# Mutating a helical minibinder against a Rhodobacterales BLUF domain

The surface this binder covers, on a BLUF domain-containing protein from Rhodobacterales, is mostly loop. One loop presents a phenylalanine and an isoleucine. Beside it, the end of a helix runs into a second loop, in a stretch that mixes leucines with acidic side chains.

Target sequence: MFKTFRLIYKSIPFGYDQNILNGILSDAINYNKKNNITGALVCRDDIYLQLLEGPEQAVNYTYQKILDDDRHLEVELLVKEHCNKRIFPKWNMKDDPAKTWFWNKEEVRSGVFKTLNKSKIIAVFEKIAKETSN

Starting binder, 93 residues: SVVERVFRRFAREFAAFFRGAMREARARGGSEADIKEAMRLAFEEHQRLEDRSLREARRELRREGVPNVDAEASRLIREMKRLAYLLRLEAEQ

Backbone model:
């Protein structure tokens, strides 16, 4: 009996500057708080990687909006699962410029996400959650 | 169809803009900063042309009585995003 739905996707930024990032963050904060969605967004100029956790219907609806968002391209679903507890129990979407544990640009370009199992992808977010206040 | 006609117009106009912006970036020296500025301009133009295209497509689809205008609009959005990605790949050669 699972209480939460988790979805992780990656995409390619269509433009990458502070104005675009501010708009993404503002939209995410307003919408996700209203719909009981928490998670994290990892940003770099070659990749967005995002985790969403919340009610299944709300997360799925949000993902459909994400597919149509023109601030990124080539959205790829990586993880979709039910879980008993959130990695991010209190939300605000967070960009994280620190990338010491993250795949480099060459690894992303060469398709590392096509060969990763989901536990390794989830581990990135678990590290982020440990490094930030809950 | 409405969607095909609207997409062809969008594709022609956006591809011309994108390739022109990339040519100008290369003429300036083709630095990482020049390419990033060209991509920023392309993003803004894509949004502008997309907004115009979707308004036209929704208007005409409603006039024709198409049952699910939103589904058709979403399909058009995804085709327009796919074009932007393919043009970016072309430019990386």
């Amino acid at each position: 009996m699972f209480k939460t739905f988790r979805l992780i996707y990656k995409s390619i930024p269509f433009g990458y500057d502070q104005n675009i990032l501010n708009g993404i963050l503002s939209d995410a904060i307003n919408y996700n708080k209203k719909n009981n969605i928490t998670g994290a967004l990892v940003c770099r100029d070659d990749i967005y990687l995002q985790l969403l956790e919340g009610p299944e219907q709300a997360v799925n609806y949000t993902y459909q909006k994400i597919l149509d968002d023109d601030r990124h391209l080539e959205v790829e679903l990586l993880v979709k699962e039910h879980c008993n507890k959130r990695i991010f129990p209190k939300w605000n979407m967070k960009d994280d410029p620190a990338k010491t544990w993250f795949w480099n640009k060459e690894e992303v370009r060469s398709g590392v996400f096509k060969t990763l199992n989901k536990s390794k992808i989830i581990a990135v977010f678990e590290k982020i959650a440990k490094e930030t206040s809950n | 169809s409405v969607v095909e006609r609207v997409f062809r117009r969008f594709a022609r106009e956006f591809a011309a803009f994108f390739r022109g912006a990339m040519r100008e970036a290369r003429a300036r020296g083709g630095s990482e900063a020049d390419i990033k500025e060209a991509m920023r301009l392309a993003f803004e133009e894509h949004q502008r042309l997309e907004d115009r295209s979707l308004r036209e497509a929704r208007r005409e689809l409603r006039r024709e009585g198409v049952p699910n205008v939103d589904a058709e609009a979403s399909r058009l959005i995804r085709e327009m995003k796919r074009l932007a990605y393919l043009l970016r790949l072309e430019a990386e050669q």

Every structure and every effect on binding described here comes from computation, not experiment.

The binder meets the target with its second and third helices. Helix 2 gathers M39, F43 and H46 around target F14, while helix 3 lays R78, K81 and R82 along the stretch from target L67 to E74. Target residues are always marked as such, and all others belong to the binder. Each trial is compared with the template, the best design so far.

## Trial 1: S74H

S74H makes no real difference to predicted binding. The helix 3 serine hydrogen-bonds to target D68, and histidine keeps that bond while also resting against the aspartate. The added contact brings no evident benefit, so the template keeps serine.

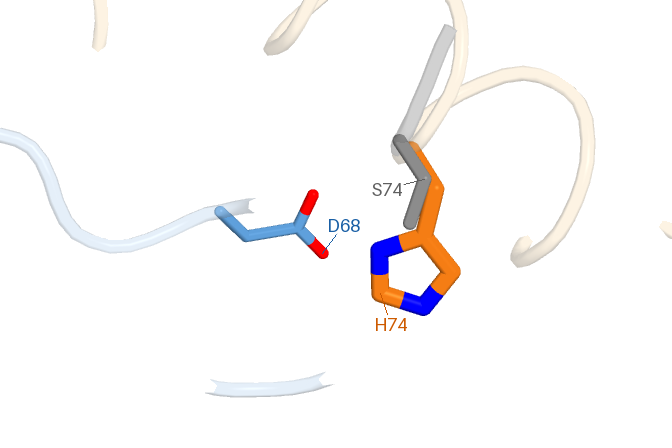
S74H beside target D68, with the old side chain in gray, the new one in orange and target residues in blue. Dashes in these pictures mark polar contacts in a single prediction; the text goes by what most predictions agree on, which may be fewer bonds.

## Trial 2: H46M and A84F

Where H46M and A84F are made together, predicted affinity falls steeply. H46 on helix 2 and A84 on helix 3 both lie against target F14, and A84 also meets target L73. The variant cannot be placed reliably on the target, so there are no new contacts to read. A phenyl ring may overfill the space the alanine occupies, but losing the histidine could matter too. Neither mutation is kept.

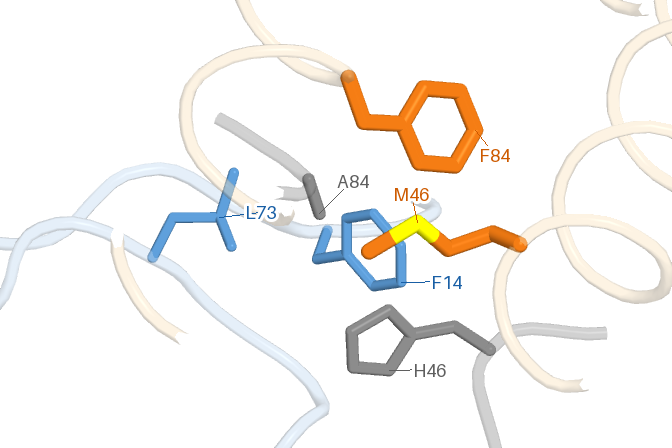
H46M and A84F with target F14 and L73.

## Trial 3: F43H and R82E

With F43H and R82E, the binder is predicted to hold the target far less tightly. F43 on helix 2 spans both parts of the site, touching target F14, I20, D70 and R71, and R82 on helix 3 forms a salt bridge with target E74. No dependable complex emerges for the variant, which is dropped. Histidine is smaller and more polar than phenylalanine, and glutamate puts acid against acid, so either could be responsible.

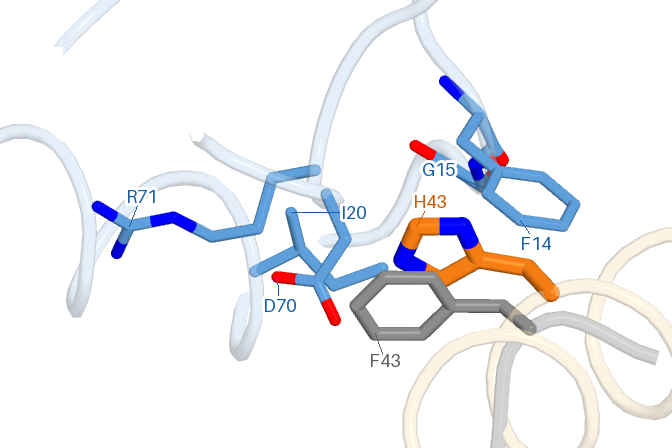
F43H laid onto the template's pose, among target F14, I20, D70 and R71.

## Trial 4: Y85H and R88L

Set Y85H and R88L against the template, and predicted binding strongly favors the template. Near the end of helix 3, Y85 lies on target I12 and E74, and R88 hydrogen-bonds to the backbone of target P13. Histidine offers less ring surface, and a leucine side chain cannot make that bond. The variant's position is uncertain, and the two effects cannot be separated.

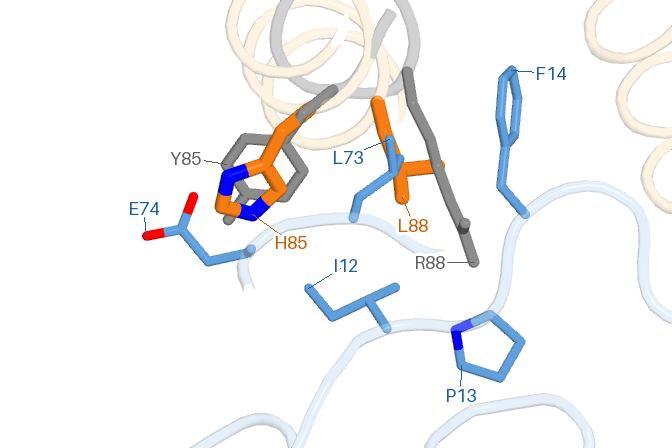
Y85H and R88L with target I12, P13, F14, L73 and E74.

## Trial 5: R82E

R82E alone makes predicted binding much worse. The arginine both leans on target E74 and pairs with its charge, and with glutamate there the model finds no convincing way to dock. The likely cause is attraction turned into repulsion. Arginine stays. This mutation would suffice to explain trial 3, which leaves the effect of F43H unknown.

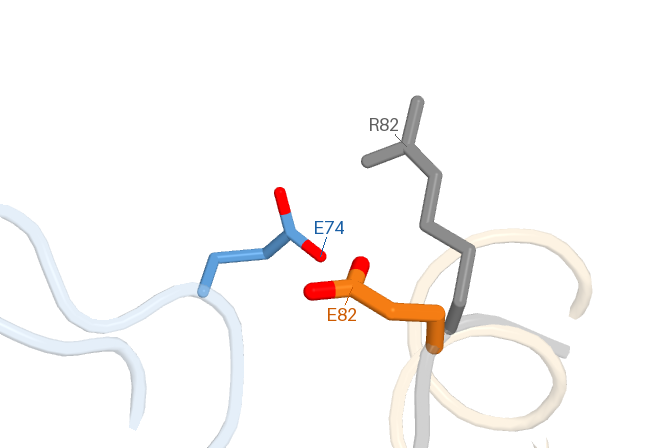
R82E laid onto the template's pose, next to target E74.

## Trial 6: F43M and R88L

When F43M and R88L are combined, modelled affinity drops sharply. Flexible methionine replaces the flat ring seated among target F14, I20, D70 and R71, and leucine again removes the group that bonds to target P13. The variant has no well-defined placement and is discarded. R88L has now appeared in two poor pairs, but neither isolates it.

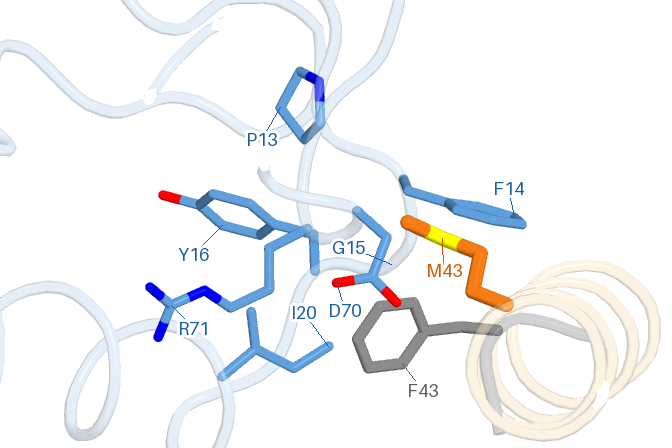
F43M superposed on the template's pose, near target F14, I20, D70 and R71.

## Trial 7: R78L

With R78L, the binder appears far weaker in the prediction. R78 on helix 3 does two jobs, lying against target L67 and forming a salt bridge with target D68. Leucine could in principle do the first, yet it gives no trustworthy complex. Hydrophobic character alone seems insufficient here, and the template is unchanged.

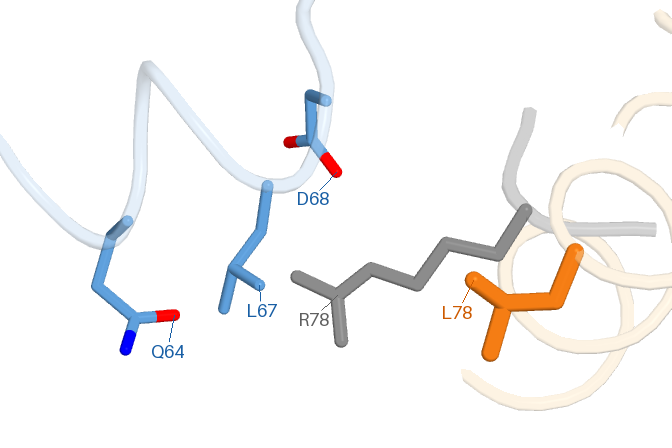
R78L with target Q64, L67 and D68.

## Trial 8: R78Y

Between R78Y and the template, the template has a large advantage in computed binding. Tyrosine brings more bulk than leucine and a hydroxyl that can hydrogen-bond, but the binding mode is again unresolved. Both replacements are neutral, which suggests that the charge facing target D68 matters, perhaps along with arginine's flexible reach.

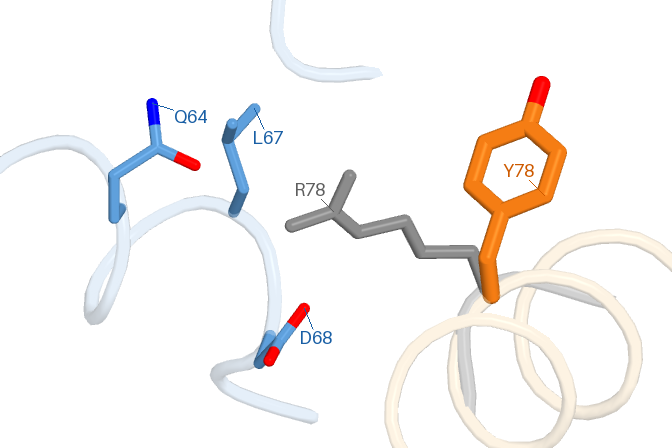
R78Y laid onto the template's pose, beside target Q64, L67 and D68.

## Trial 9: F14Y and R78A

F14Y with R78A leaves predicted binding much poorer. The binder's own F14, on helix 1, only grazes target F14. Alanine at 78 strips away the side chain that reaches target L67 and D68, and the variant does not settle into a reliable pose. The previous two trials make R78A the likelier culprit, though F14Y may contribute. Both are set aside.

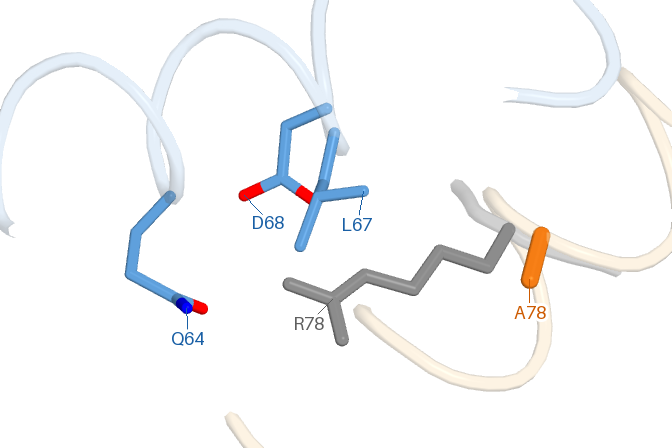
R78A with target Q64, L67 and D68.

## Trial 10: H46D and K81N

Where H46D and K81N are introduced, expected affinity plunges. K81 on helix 3 hydrogen-bonds to the backbone of target L67, D69 and H72 and nestles against target D69, D70 and L73. Asparagine is probably too short to do the same, while aspartate at 46 would put a charge beside the ring of target F14. With no credible complex to inspect, either explanation remains open, and the template stands.

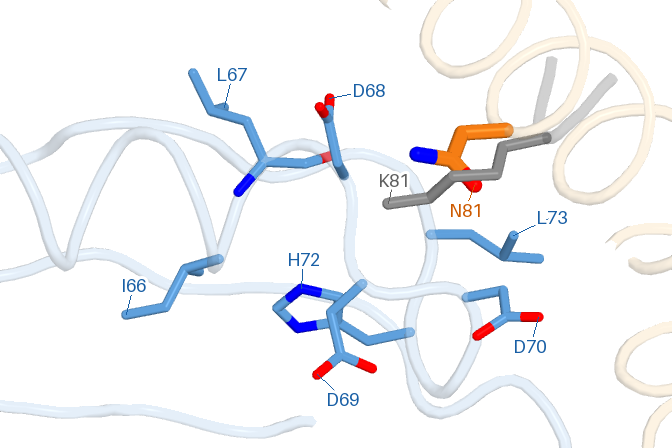
K81N superposed on the template's pose, among target L67, D69, D70, H72 and L73.

## Trial 11: M22I and S74K

With M22I and S74K, the binder is modelled as binding much less tightly. M22 on helix 1 has no lasting contact with the target, and S74 hydrogen-bonds to target D68. Lysine would seem a reasonable neighbor for that aspartate, yet the variant cannot be docked with confidence. The contacts do not explain this result, and the pair is dropped.

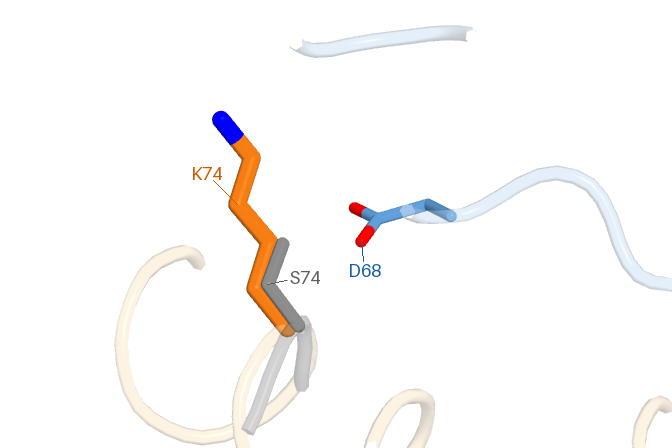
S74K laid onto the template's pose, next to target D68.

## Trial 12: R88Q

Compare R88Q with the template, and the advantage in predicted binding goes to the variant. Arginine's hydrogen bond to the backbone of target P13 disappears, and glutamine only brushes target I12, F14 and L73. Elsewhere, Y85 gains contact with target L73 and F43 with target G15, while M39 loses target F14.

Since glutamine does little directly, the benefit may come from a shorter, neutral side chain letting its neighbors settle differently. Losing the bond to target P13 is also now an unconvincing explanation for the R88L pairs. R88Q joins the template.

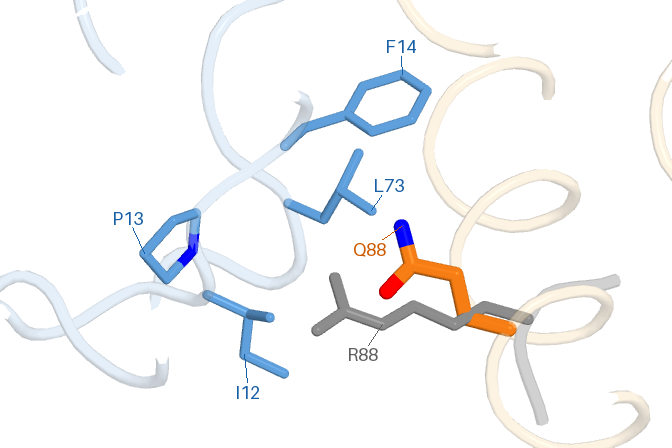
R88Q with target I12, P13, F14 and L73.

## Trial 13: Y85N

Y85N greatly weakens predicted binding. In the current template, the tyrosine covers target I12, L73 and E74, linking the two loops. Small, polar asparagine presumably cannot cover that partly hydrophobic surface, and no clear bound arrangement is found. Tyrosine is retained.

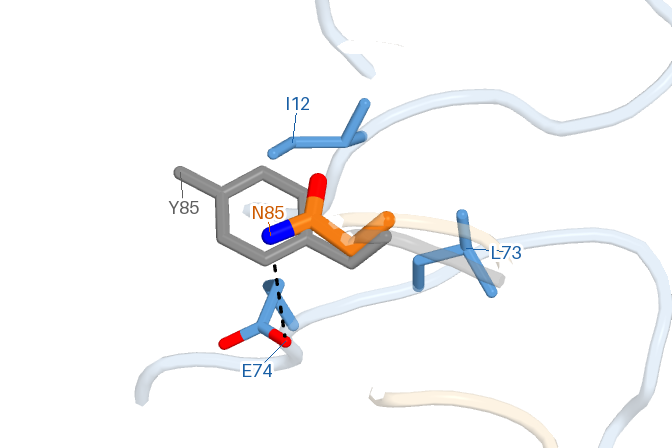
Y85N with target I12, L73 and E74.

## Trial 14: E32N and S74Y

Where E32N and S74Y are made, computed affinity is essentially preserved. E32N removes a negative charge on helix 2 near target D45 and leaves no steady contact there, but K36 also loses its salt bridge to that aspartate. Tyrosine at 74 trades the hydrogen bond with target D68 for packing against it.

Meanwhile, M39 picks up target F14 and G15, F43 lets go of target G15, and Q88 bonds to the backbone of target P13. These gains and losses may cancel or may each count for little. Neither mutation is carried forward.

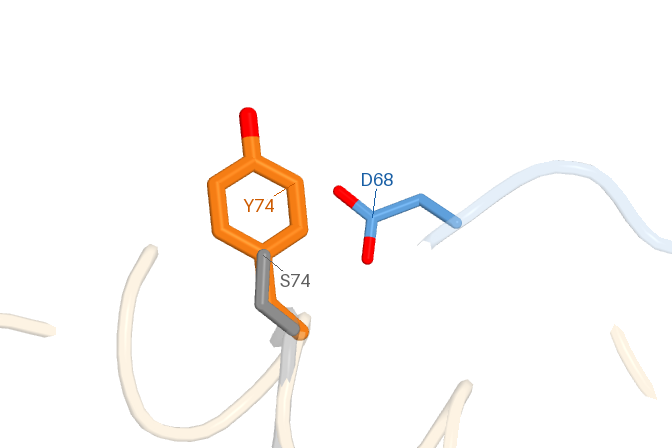
S74Y beside target D68.

## Trial 15: F14V and E50D

With F14V and E50D, the binder's predicted hold is far looser. E50 on helix 2 sits close to the like charge of target D70, and aspartate shortens the side chain without removing that charge. Binder F14 hardly reaches the target, so valine might instead disturb the packing of the binder's own helices. The modelled complex is too uncertain to tell, and the pair is discarded.

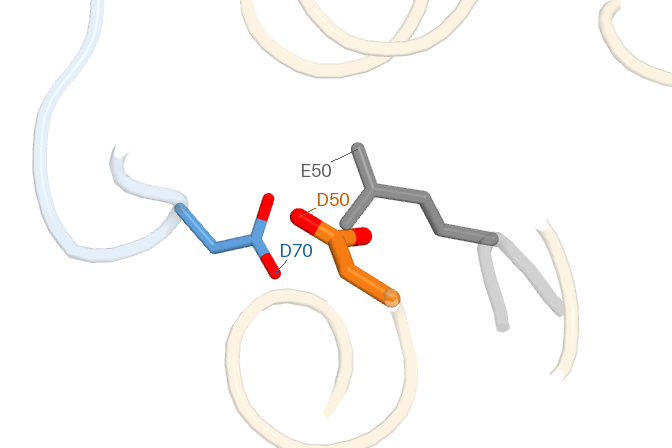
E50D superposed on the template's pose, near target D70.

## Trial 16: K81Y

K81Y against the template goes heavily to the template in predicted binding. Lysine's slender chain passes target L73 and delivers an ammonium group to the backbone of target L67, D69 and H72, where the target helix ends. A rigid ring with a single hydroxyl is unlikely to reproduce that arrangement, and the variant finds no secure seat.

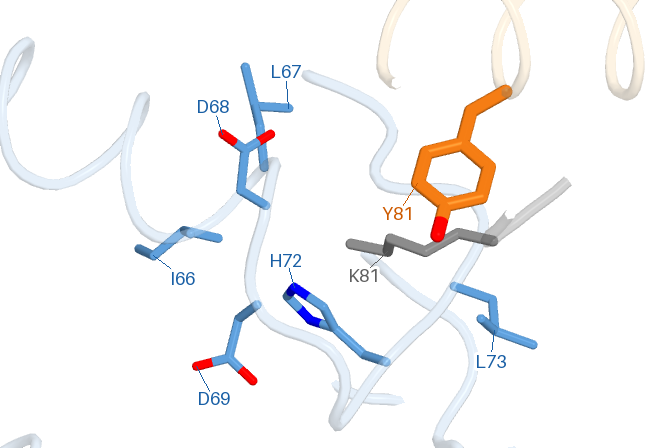
K81Y laid onto the template's pose, among target L67, D69, H72 and L73.

## Trial 17: F14Y and F43L

F14Y and F43L together make modelled binding much worse. Leucine keeps position 43 hydrophobic but lacks the broad ring that touches target F14, G15, I20, D70 and R71. Tyrosine adds a hydroxyl to binder F14, at the fringe of the interface. The variant yields no reliable pose and is not kept. Ring shape at 43 may matter, but F14Y prevents a clean attribution.

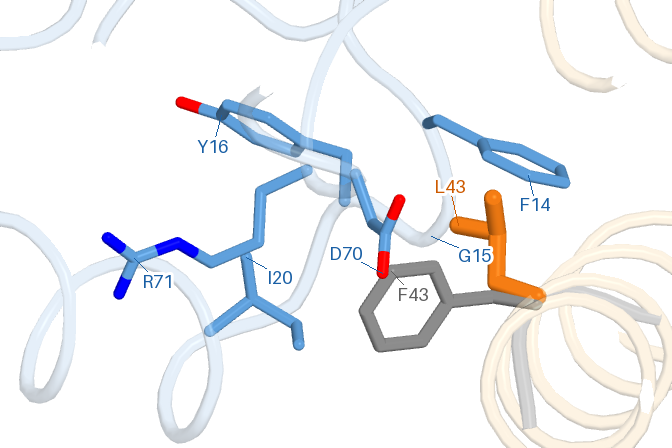
F43L superposed on the template's pose, with target F14, G15, I20, D70 and R71.

## Trial 18: E50R and E79L

Where E50R and E79L are made, predicted affinity climbs steeply. The glutamate at 50 faces the like charge of target D70, whereas arginine lies against that aspartate and forms a salt bridge. K81 also gains contact with target D70 and M39 returns to target F14, while K36 loses its bridge to target D45 and F43 its contact with target G15.

Position 79 on helix 3 makes no steady target contact as either residue. Turning repulsion into attraction at 50 is therefore the natural reading, though L79 could help through the binder's fold. Both mutations enter the template.

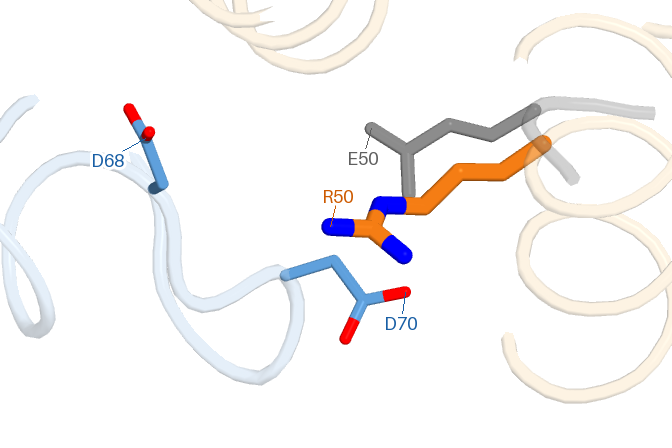
E50R with target D68 and D70.

## Trial 19: F43S and A84F

With F43S and A84F, the binder is expected to bind far more weakly. Serine removes the ring that meets target F14, I20, D70 and R71, while phenylalanine adds bulk where alanine already touches target F14 and L73. One may leave a hollow and the other a clash, but the variant cannot be placed well enough to judge. Neither is adopted.

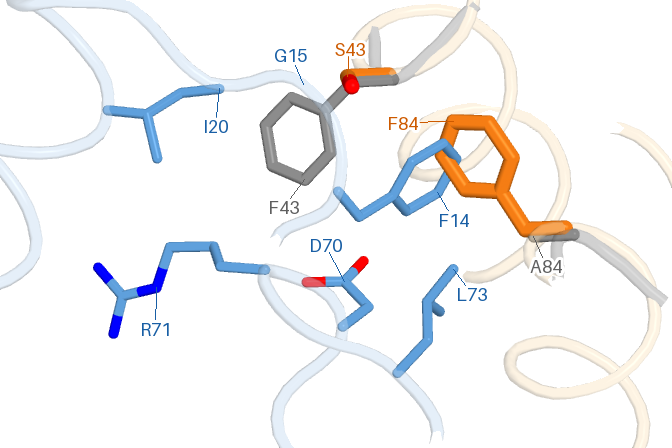
F43S and A84F laid onto the template's pose, with target F14, I20, D70, R71 and L73.

## The best design: E50R, E79L and R88Q

The best design carries R88Q from trial 12 and E50R and E79L from trial 18. It is predicted to bind far better than the starting binder, with a confidently modelled interface.

Final sequence: SVVERVFRRFAREFAAFFRGAMREARARGGSEADIKEAMRLAFEEHQRLRDRSLREARRELRREGVPNVDAEASRLIRLMKRLAYLLQLEAEQ

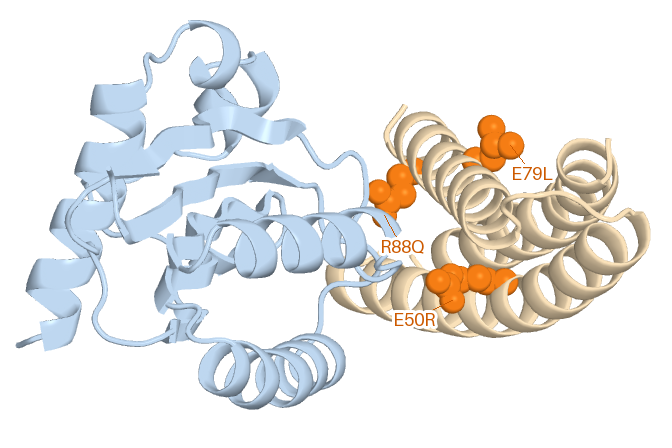
The whole final complex, with the target in pale blue, the binder in pale orange and the side chains of R50, L79 and Q88 as orange spheres.

## What this target wants from a binder

The predictions favor long, positively charged side chains along the target's acidic stretch: R78 for target D68, R82 for target E74, and K81 for the backbone of target L67, D69 and H72. Single mutations support each of these, so neutral replacements at 78, an acid at 82 and a bulky ring at 81 are best avoided. R50 extends the pattern to target D70, although its predicted benefit is seen only together with L79.

Over the hydrophobic patch, the favored design places M39, F43, H46 and A84 around target F14, and Y85 across target I12 and L73. Shrinking Y85 to asparagine is costly by itself. The case for phenylalanine at 43, histidine at 46 and a small residue at 84 is less direct, because it rests on paired mutations.

The edges allow more choice. Glutamine is favored over arginine at 88, even at the cost of a hydrogen bond. Position 74 accepts histidine, or tyrosine alongside E32N, with no predicted gain, although lysine paired with M22I fares badly. The salt bridge to target D45 appears dispensable. Overall, the predictions favor leaving the packing around target F14 intact and meeting the acidic stretch beside it with positive charge.